The target was macrophage migration inhibitory factor from Eubacteriales.

Target sequence: MPCIRCTVNQKLNDQQRQALKEGLMEAIQQIPGKTPDSLMIILQDAADMCFHRDSETACAFVEVNALLRKDPSEHYPAMSKIICELLTRVAGIAGTDVYIRYLATPDWGWNGTNF

Starting nanobody, numbered sequentially: QVQLQESGGGLVQAGGSLRLSCAASGNTDNIDTMGWYRQAPGKERELVASILGSGFTNYADSVKGRFTISRDNAKNTVYLQMNSLKPEDTAVYYCAAGRPNYGDLLTDDLDDVDYWGQGTQVTVSS

Predicted structure:
């Protein structure tokens, strides 16, 4: 059970939105057992962001949230590479302008119950 | 309580094929993740393949392209088609299921398996 939130300061067009969703569906599969079938994606564009003391350069903050099964941290370097390559290809965001935060928790609710 | 019953194991020549079946019975409501593990003598039990009720699958790297997992949701039965068998595939094969509403594919983390079958021997001779 994963949820990825991707926040960018640029306004995205529909093609960019679809490409980001497809790429994040691919990226989540780096965590063993996770599938696009249960992935929630939240895209937030046109956000007021300041990074590197700069409010104009394109940047992104990506939050990768997942239900903790086994510690997934060995897979995070591959995910970070995939996500940064995706943001550069689709949105022209340099990897130096991307933060990614990973959070796995055993406490996940769905359909009125918990995992 | 869920019971898993394997069938289809046996002896086969290298390069041959086998098809394993596993039927789940008992309180099977919301058992959404099933799979196959194997254990060779002196080795740890390892994931072979797993499948969600939606049809998503994963495979161990050592079996990709040779093994195919499938399921019949109406019968609560999972199958493992094993082609191009190698002597290294010799093991006891165990059917496995996650708890109700598990929601993920199975992995090498055995702690997330709630139900095990008794195992069926597969022996691949050279």
């Amino acid at each position: 059970m994963p949820c990825i939130r991707c926040t960018v300061n640029q306004k995205l067009n529909d093609q960019q939105r679809q490409a980001l969703k497809e790429g994040l569906m691919e990226a989540i599969q780096q965590i063993p057992g996770k599938t696009p079938d249960s992935l929630m994606i939240i895209l937030q564009d046109a956000a007021d962001m300041c990074f590197h003391r700069d409010s104009e350069t394109a940047c992104a903050f990506v939050e990768v949230n997942a239900l903790l099964r086994k510690d997934p941290s060995e897979h995070y370097p591959a995910m970070s590479k995939i996500i940064c390559e995706l943001l550069t290809r689709v949105a022209g965001i340099a990897g130096t302008d991307v933060y990614i935060r990973y959070l796995a928790t055993p406490d996940w609710g769905w359909n009125g119950t918990n995992f | 309580q869920v019971q898993l019953q394997e069938s289809g194991g046996g002896l086969v020549q290298a390069g041959g094929s086998l098809r394993l079946s596993c039927a789940a019975s008992g309180n099977t409501d919301n058992i959404d993740t099933m799979g196959w593990y194997r254990q060779a003598p002196g080795k740890e039990r390892e994931l072979v393949a797993s499948i969600l009720g939606s049809g998503f699958t994963n495979y161990a790297d050592s079996v990709k392209g040779r093994f195919t997992i499938s399921r019949d949701n109406a019968k609560n039965t999972v199958y493992l088609q094993m082609n191009s068998l190698k002597p290294e595939d010799t093991a006891v094969y165990y059917c496995a299921a996650g708890r109700p509403n598990y929601g993920d594919l199975l992995t090498d983390d055995l702690d997330d398996v709630d139900y095990w079958g008794q195992g069926t021997q597969v022996t691949v001779s050279s």

Every structure and outcome here was computed, and none was measured in a laboratory.

The first variant carried Asp104Gly+Leu105Ser in the binder's CDR3. Asp104 had formed salt bridges with target Lys34 and Arg69 and a hydrogen bond to the Met1 backbone, while Leu105 had rested on target Gly33 and Thr35. With these edits, binding would probably be severely compromised. No reliable pose emerged, plausibly because charge pairing and nonpolar contact were removed together.

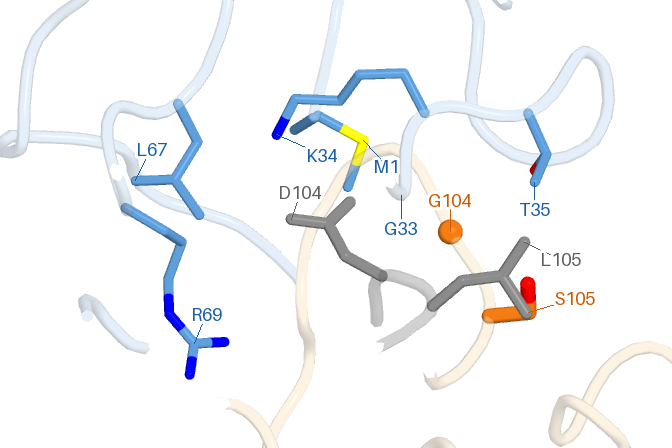
Asp104Gly+Leu105Ser near target Met1, Gly33, Lys34, Thr35 and Arg69, with old side chains gray, new ones orange and target residues blue. Only one of the repeated predictions is pictured each time, with dashes for its possible hydrogen bonds; a bond that most other predictions lack is treated as absent in the text.

Ser54Asn+Phe56Tyr+Asn101Ile altered a CDR2 serine hydrogen-bonded to target Asp37, a ring lying across target Thr35, Pro36 and Asp37, and a CDR3 asparagine against target Trp110. Afterward, predicted affinity was far lower. The binder could not be placed with confidence, and no single edit could be blamed.

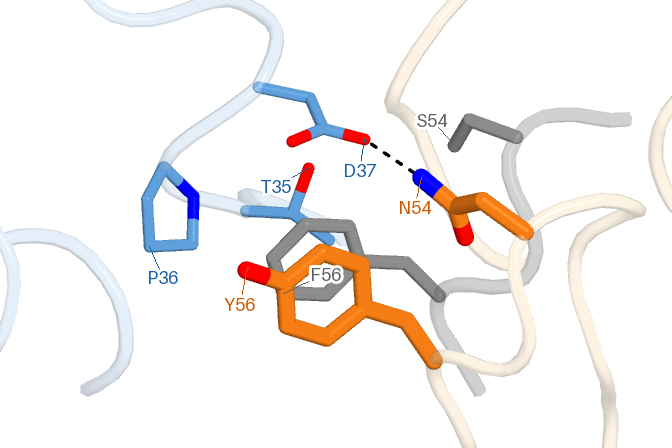
Phe56Tyr and Ser54Asn beside target Thr35, Pro36 and Asp37.

Phe56His+Tyr102Ile+Leu105Asp changed the same ring and leucine, along with Tyr102, which had leaned on target Arg69 and made a backbone hydrogen bond with it. The computed strength of binding shrank sharply, leaving no dependable pose. Burying a carboxylate where leucine had packed may have been costly.

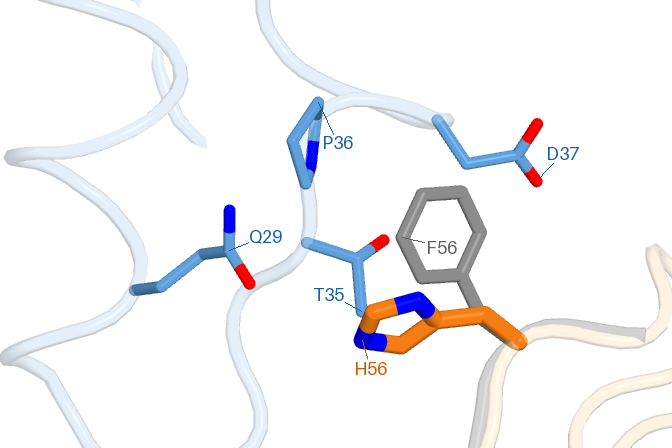
Phe56His overlaid on the baseline pose near target Gln29, Thr35, Pro36 and Asp37.

The binder was next changed at those three contacts by Phe56Met+Tyr102Phe+Leu105Ile. What followed was a large predicted impairment, with no settled arrangement of the complex. All three replacements were nonpolar, suggesting that hydrophobicity alone was insufficient.

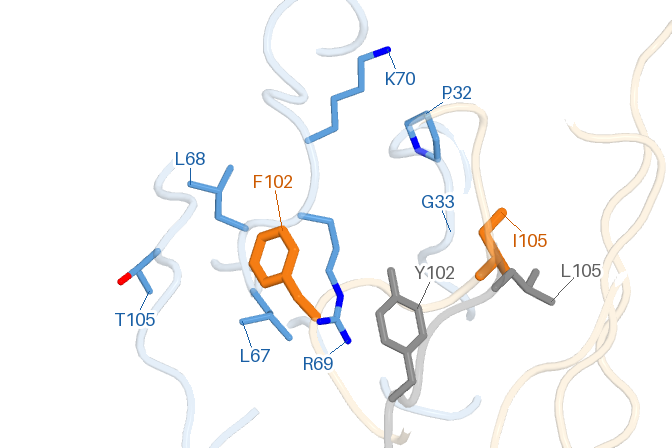
Tyr102Phe and Leu105Ile overlaid on the baseline pose near target Pro32, Gly33, Leu67 and Arg69.

Phe56His+Thr107Lys+Asp112Gln replaced the CDR2 ring, a threonine resting on target Pro32 and an aspartate grazing target Arg69. The substitutions greatly reduced modelled affinity. The pose was uncertain, but a more positive CDR3 may have suited the target's nearby basic residues poorly.

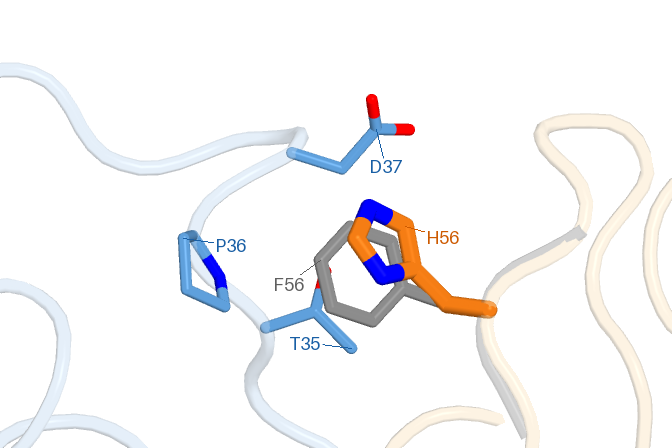
Phe56His overlaid on the baseline pose beside target Thr35, Pro36 and Asp37.

Ser54Tyr+Asn101Asp+Gly103Pro altered the partners of target Asp37 and Trp110, plus a glycine that had brushed target Met1 and Ser38. If these edits were made, binding would be expected to suffer badly. No clear pose remained. Tyrosine might have crowded the serine's site, or proline might have restricted the loop's backbone.

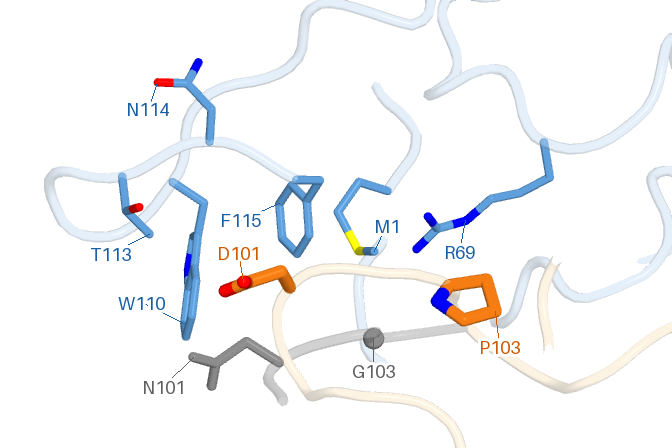
Gly103Pro and Asn101Asp overlaid on the baseline pose near target Met1, Arg69, Trp110 and Phe115.

Arg99Lys+Asp109Tyr changed an arginine close to the like charge of target Arg69 and an aspartate in faint contact with target Lys70. Predicted affinity was much lower, and the starting design remained the baseline. The complex was poorly defined, perhaps because an acid near a basic patch had been lost.

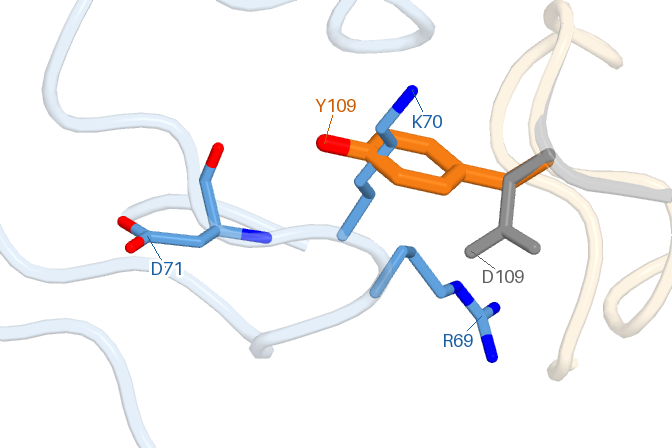
Asp109Tyr overlaid on the baseline pose near target Arg69, Lys70 and Asp71.

Phe56Tyr+Asn101Phe+Asp104Glu revisited the CDR2 ring, the asparagine on target Trp110 and the acid bridging target Lys34 and Arg69. For this variant, the predicted strength of binding grew, and it became the baseline. Tyr56 kept the ring's contacts, while Phe101 had no consistent partner. Glu104 retained both salt bridges and the hydrogen bond to target Met1, against which it now also packed.

Elsewhere, the backbone of binder Gly103 gained hydrogen bonds to target Thr35 and Ser38. Binder Asp112 formed a salt bridge with target Arg69, as binder Tyr102 let go of it. Glutamate's extra reach may have allowed the loop to resettle, although that edit was not isolated.

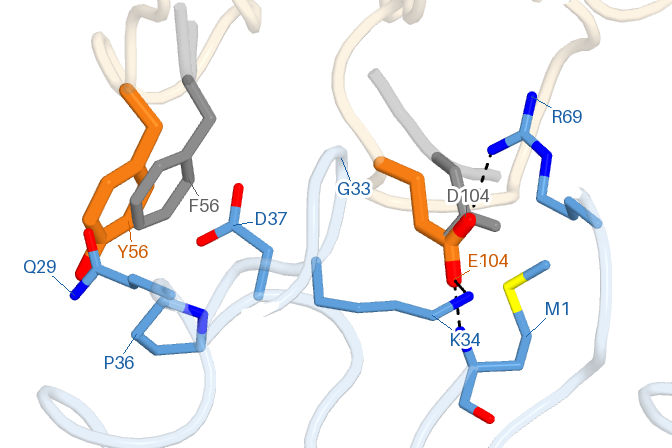
Asp104Glu and Phe56Tyr with target Met1, Lys34, Pro36, Asp37 and Arg69.

The new baseline was changed by Leu52Tyr+Tyr102Trp. Leu52 in CDR2 had sat against target Thr35, and Tyr102 now only skimmed target Met1, Ser38 and Phe115. A large impairment of computed binding followed, with no trustworthy pose. Either enlarged side chain could have been responsible on this evidence.

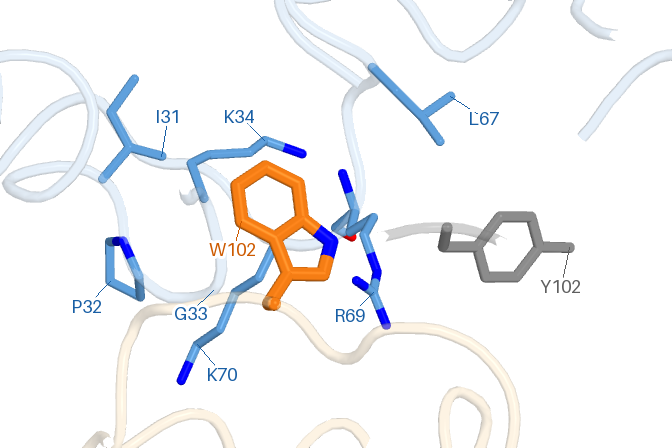
Tyr102Trp overlaid on the baseline pose near target Pro32, Lys34, Leu67 and Arg69.

Gly103Arg+Leu105Pro+Asp108Ser replaced the glycine bonded to target Thr35 and Ser38, the leucine whose backbone paired with that of target Gly33, and an aspartate grazing target Lys70. The substitutions steeply reduced predicted affinity, and the binder's position became uncertain. Backbone bonding may have suffered, since arginine lacks glycine's conformational freedom and proline has no amide hydrogen.

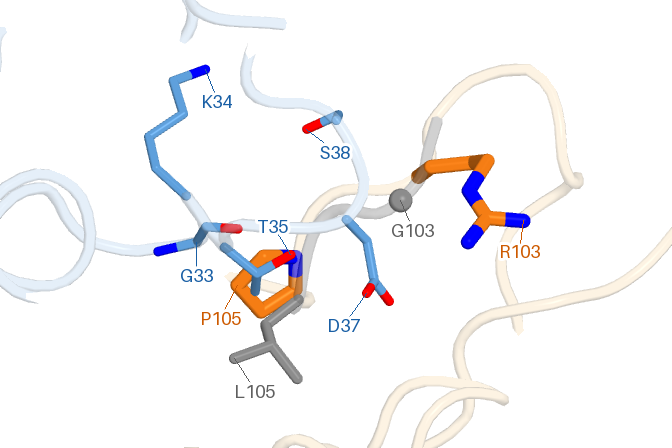
Gly103Arg and Leu105Pro overlaid on the baseline pose near target Gly33, Thr35 and Ser38.

Tyr56Phe+Leu105Phe+Asp108Asn restored the original ring over target Pro36, enlarged the leucine on target Gly33 and Thr35, and neutralized the acid near target Lys70. Binding would be expected to weaken greatly. No convincing pose was found, possibly because phenylalanine fitted the leucine's site poorly.

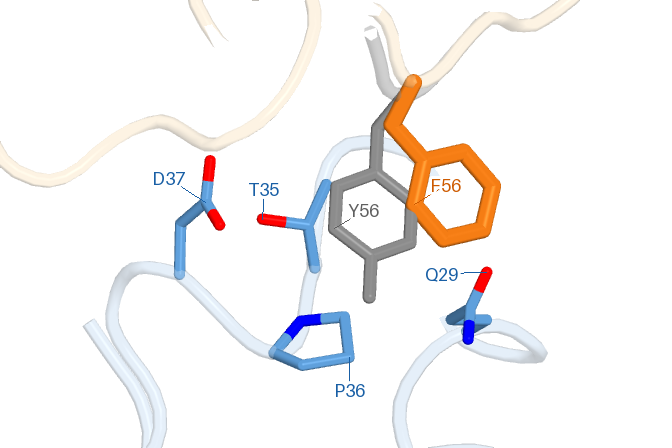
Tyr56Phe overlaid on the baseline pose near target Gln29, Thr35, Pro36 and Asp37.

Tyr56Phe+Tyr102His+Asp108Lys combined the same reversion with edits to two lightly engaged CDR3 residues. Afterward, predicted affinity was about the same, and the baseline was kept. Phe56 preserved the ring's contacts, His102 settled against target Ser38 and Trp110, and Lys108 just reached target Glu74. This tolerance at binder positions 56 and 108 pointed to Leu105Phe as the previous variant's likely liability.

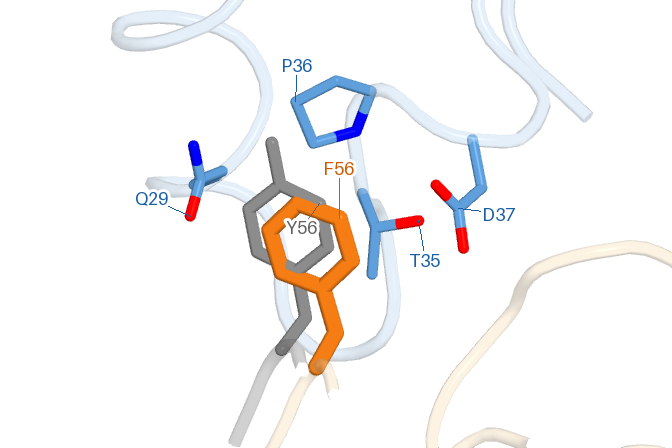
Tyr56Phe beside target Gln29, Thr35, Pro36 and Asp37.

Tyr56Phe+Asp112Glu again removed the ring's hydroxyl and lengthened the acid paired with target Arg69. The modelled strength of binding persisted, and neither edit was carried forward. The ring contacts and salt bridge survived, and binder Glu104 also packed against target Arg69. Neither the hydroxyl nor this acid's exact length appeared important.

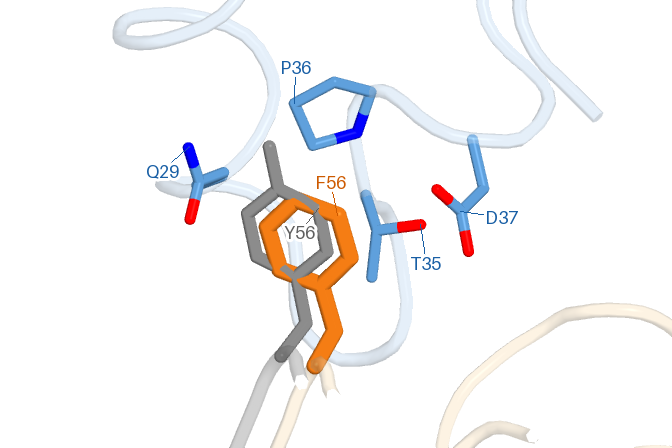
Tyr56Phe with target Gln29 and the stretch from Thr35 to Asp37.

The binder was then changed by Pro100Arg+Tyr102Trp. The proline had lacked a stable target contact, and the tyrosine had only brushed target Met1, Ser38 and Phe115. What followed was a large predicted enhancement, making this variant the baseline. Trp102 packed against target Asp37, Ser38 and Trp110, while Arg100 merely grazed target Phe115.

The broad indole plausibly covered a surface that tyrosine had left open. Yet the same tryptophan had fared poorly alongside Leu52Tyr, so either that edit had been harmful or the tryptophan needed the change at position 100, which may have freed the loop.

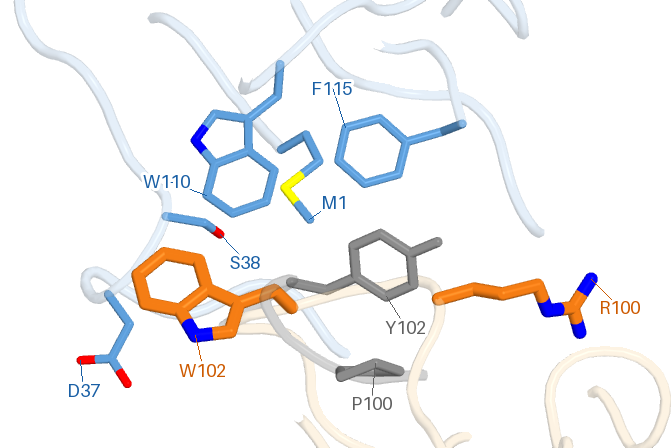
Pro100Arg+Tyr102Trp with target Met1, Asp37, Ser38, Trp110 and Phe115.

Tyr56Asn+Arg100Met removed the ring across target Thr35, Pro36 and Asp37 and the arginine near target Phe115. The substitutions strongly reduced computed affinity and left no credible pose. Lost ring packing was a likely cause, although the arginine might also have mattered.

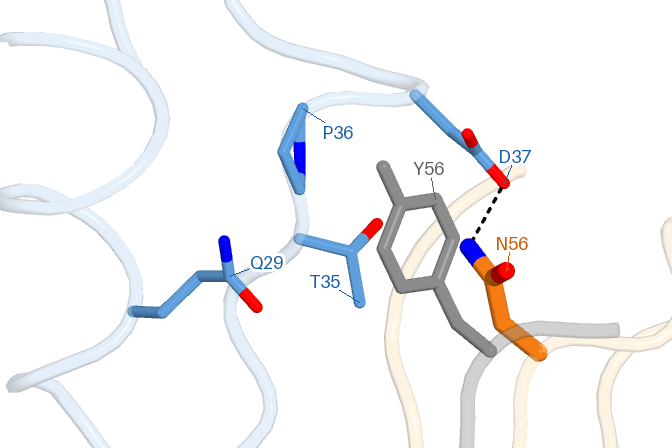
Tyr56Asn near target Gln29, Thr35, Pro36 and Asp37.

Ser54Arg+Arg100Val+Gly103Tyr changed that arginine, the serine bonded to target Asp37 and the glycine bonded to target Thr35 and Ser38. With these edits, binding was predicted to be heavily compromised. The binder had no well-defined position, perhaps because bulky side chains had replaced small ones lying close to the target.

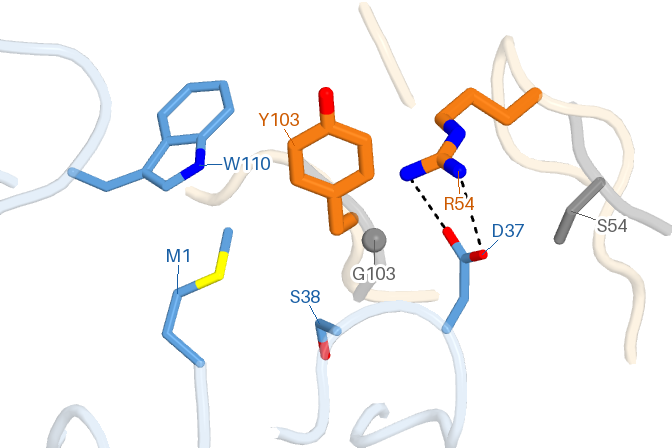
Gly103Tyr and Ser54Arg near target Met1, Asp37, Ser38 and Trp110.

The best design overall carried Phe56Tyr+Pro100Arg+Asn101Phe+Tyr102Trp+Asp104Glu. Its predicted binding was far better than that of the starting nanobody, and its interface was modelled with moderate confidence.

Final sequence: QVQLQESGGGLVQAGGSLRLSCAASGNTDNIDTMGWYRQAPGKERELVASILGSGYTNYADSVKGRFTISRDNAKNTVYLQMNSLKPEDTAVYYCAAGRRFWGELLTDDLDDVDYWGQGTQVTVSS

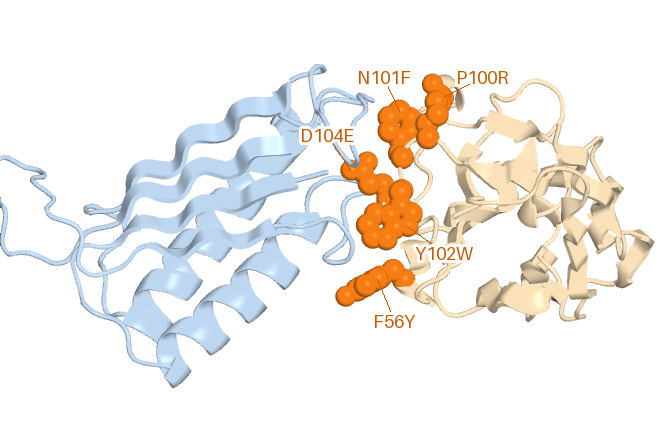
The whole final complex, with the target pale blue, the binder pale orange and side chains that differ from the start as orange spheres.

For this target, the predictions favored acids facing its basic loop residues. Binder Glu104 joined target Lys34, Arg69 and the Met1 backbone, and either aspartate or glutamate at binder position 112 paired with Arg69. They also favored aromatic packing: phenylalanine or tyrosine at binder position 56 over target Thr35 to Asp37, and Trp102, accompanied by Arg100, against target Asp37, Ser38 and Trp110. In the final complex, binder Phe101 also lay against target Leu67, Arg69 and Phe115.

Around these, the favored designs kept Leu52 on target Thr35, Thr107 on target Pro32, the small hydrogen-bonding Ser54 at target Asp37, and Gly103 and Leu105 bonded through their backbones to the target loop from Gly33 to Ser38. Every variant that altered one of these was predicted to bind far worse, though always in company with other edits. The predictions therefore argued against added bulk at binder positions 52, 54 and 103, replacement of Leu105, and loss of the six-membered ring at position 56.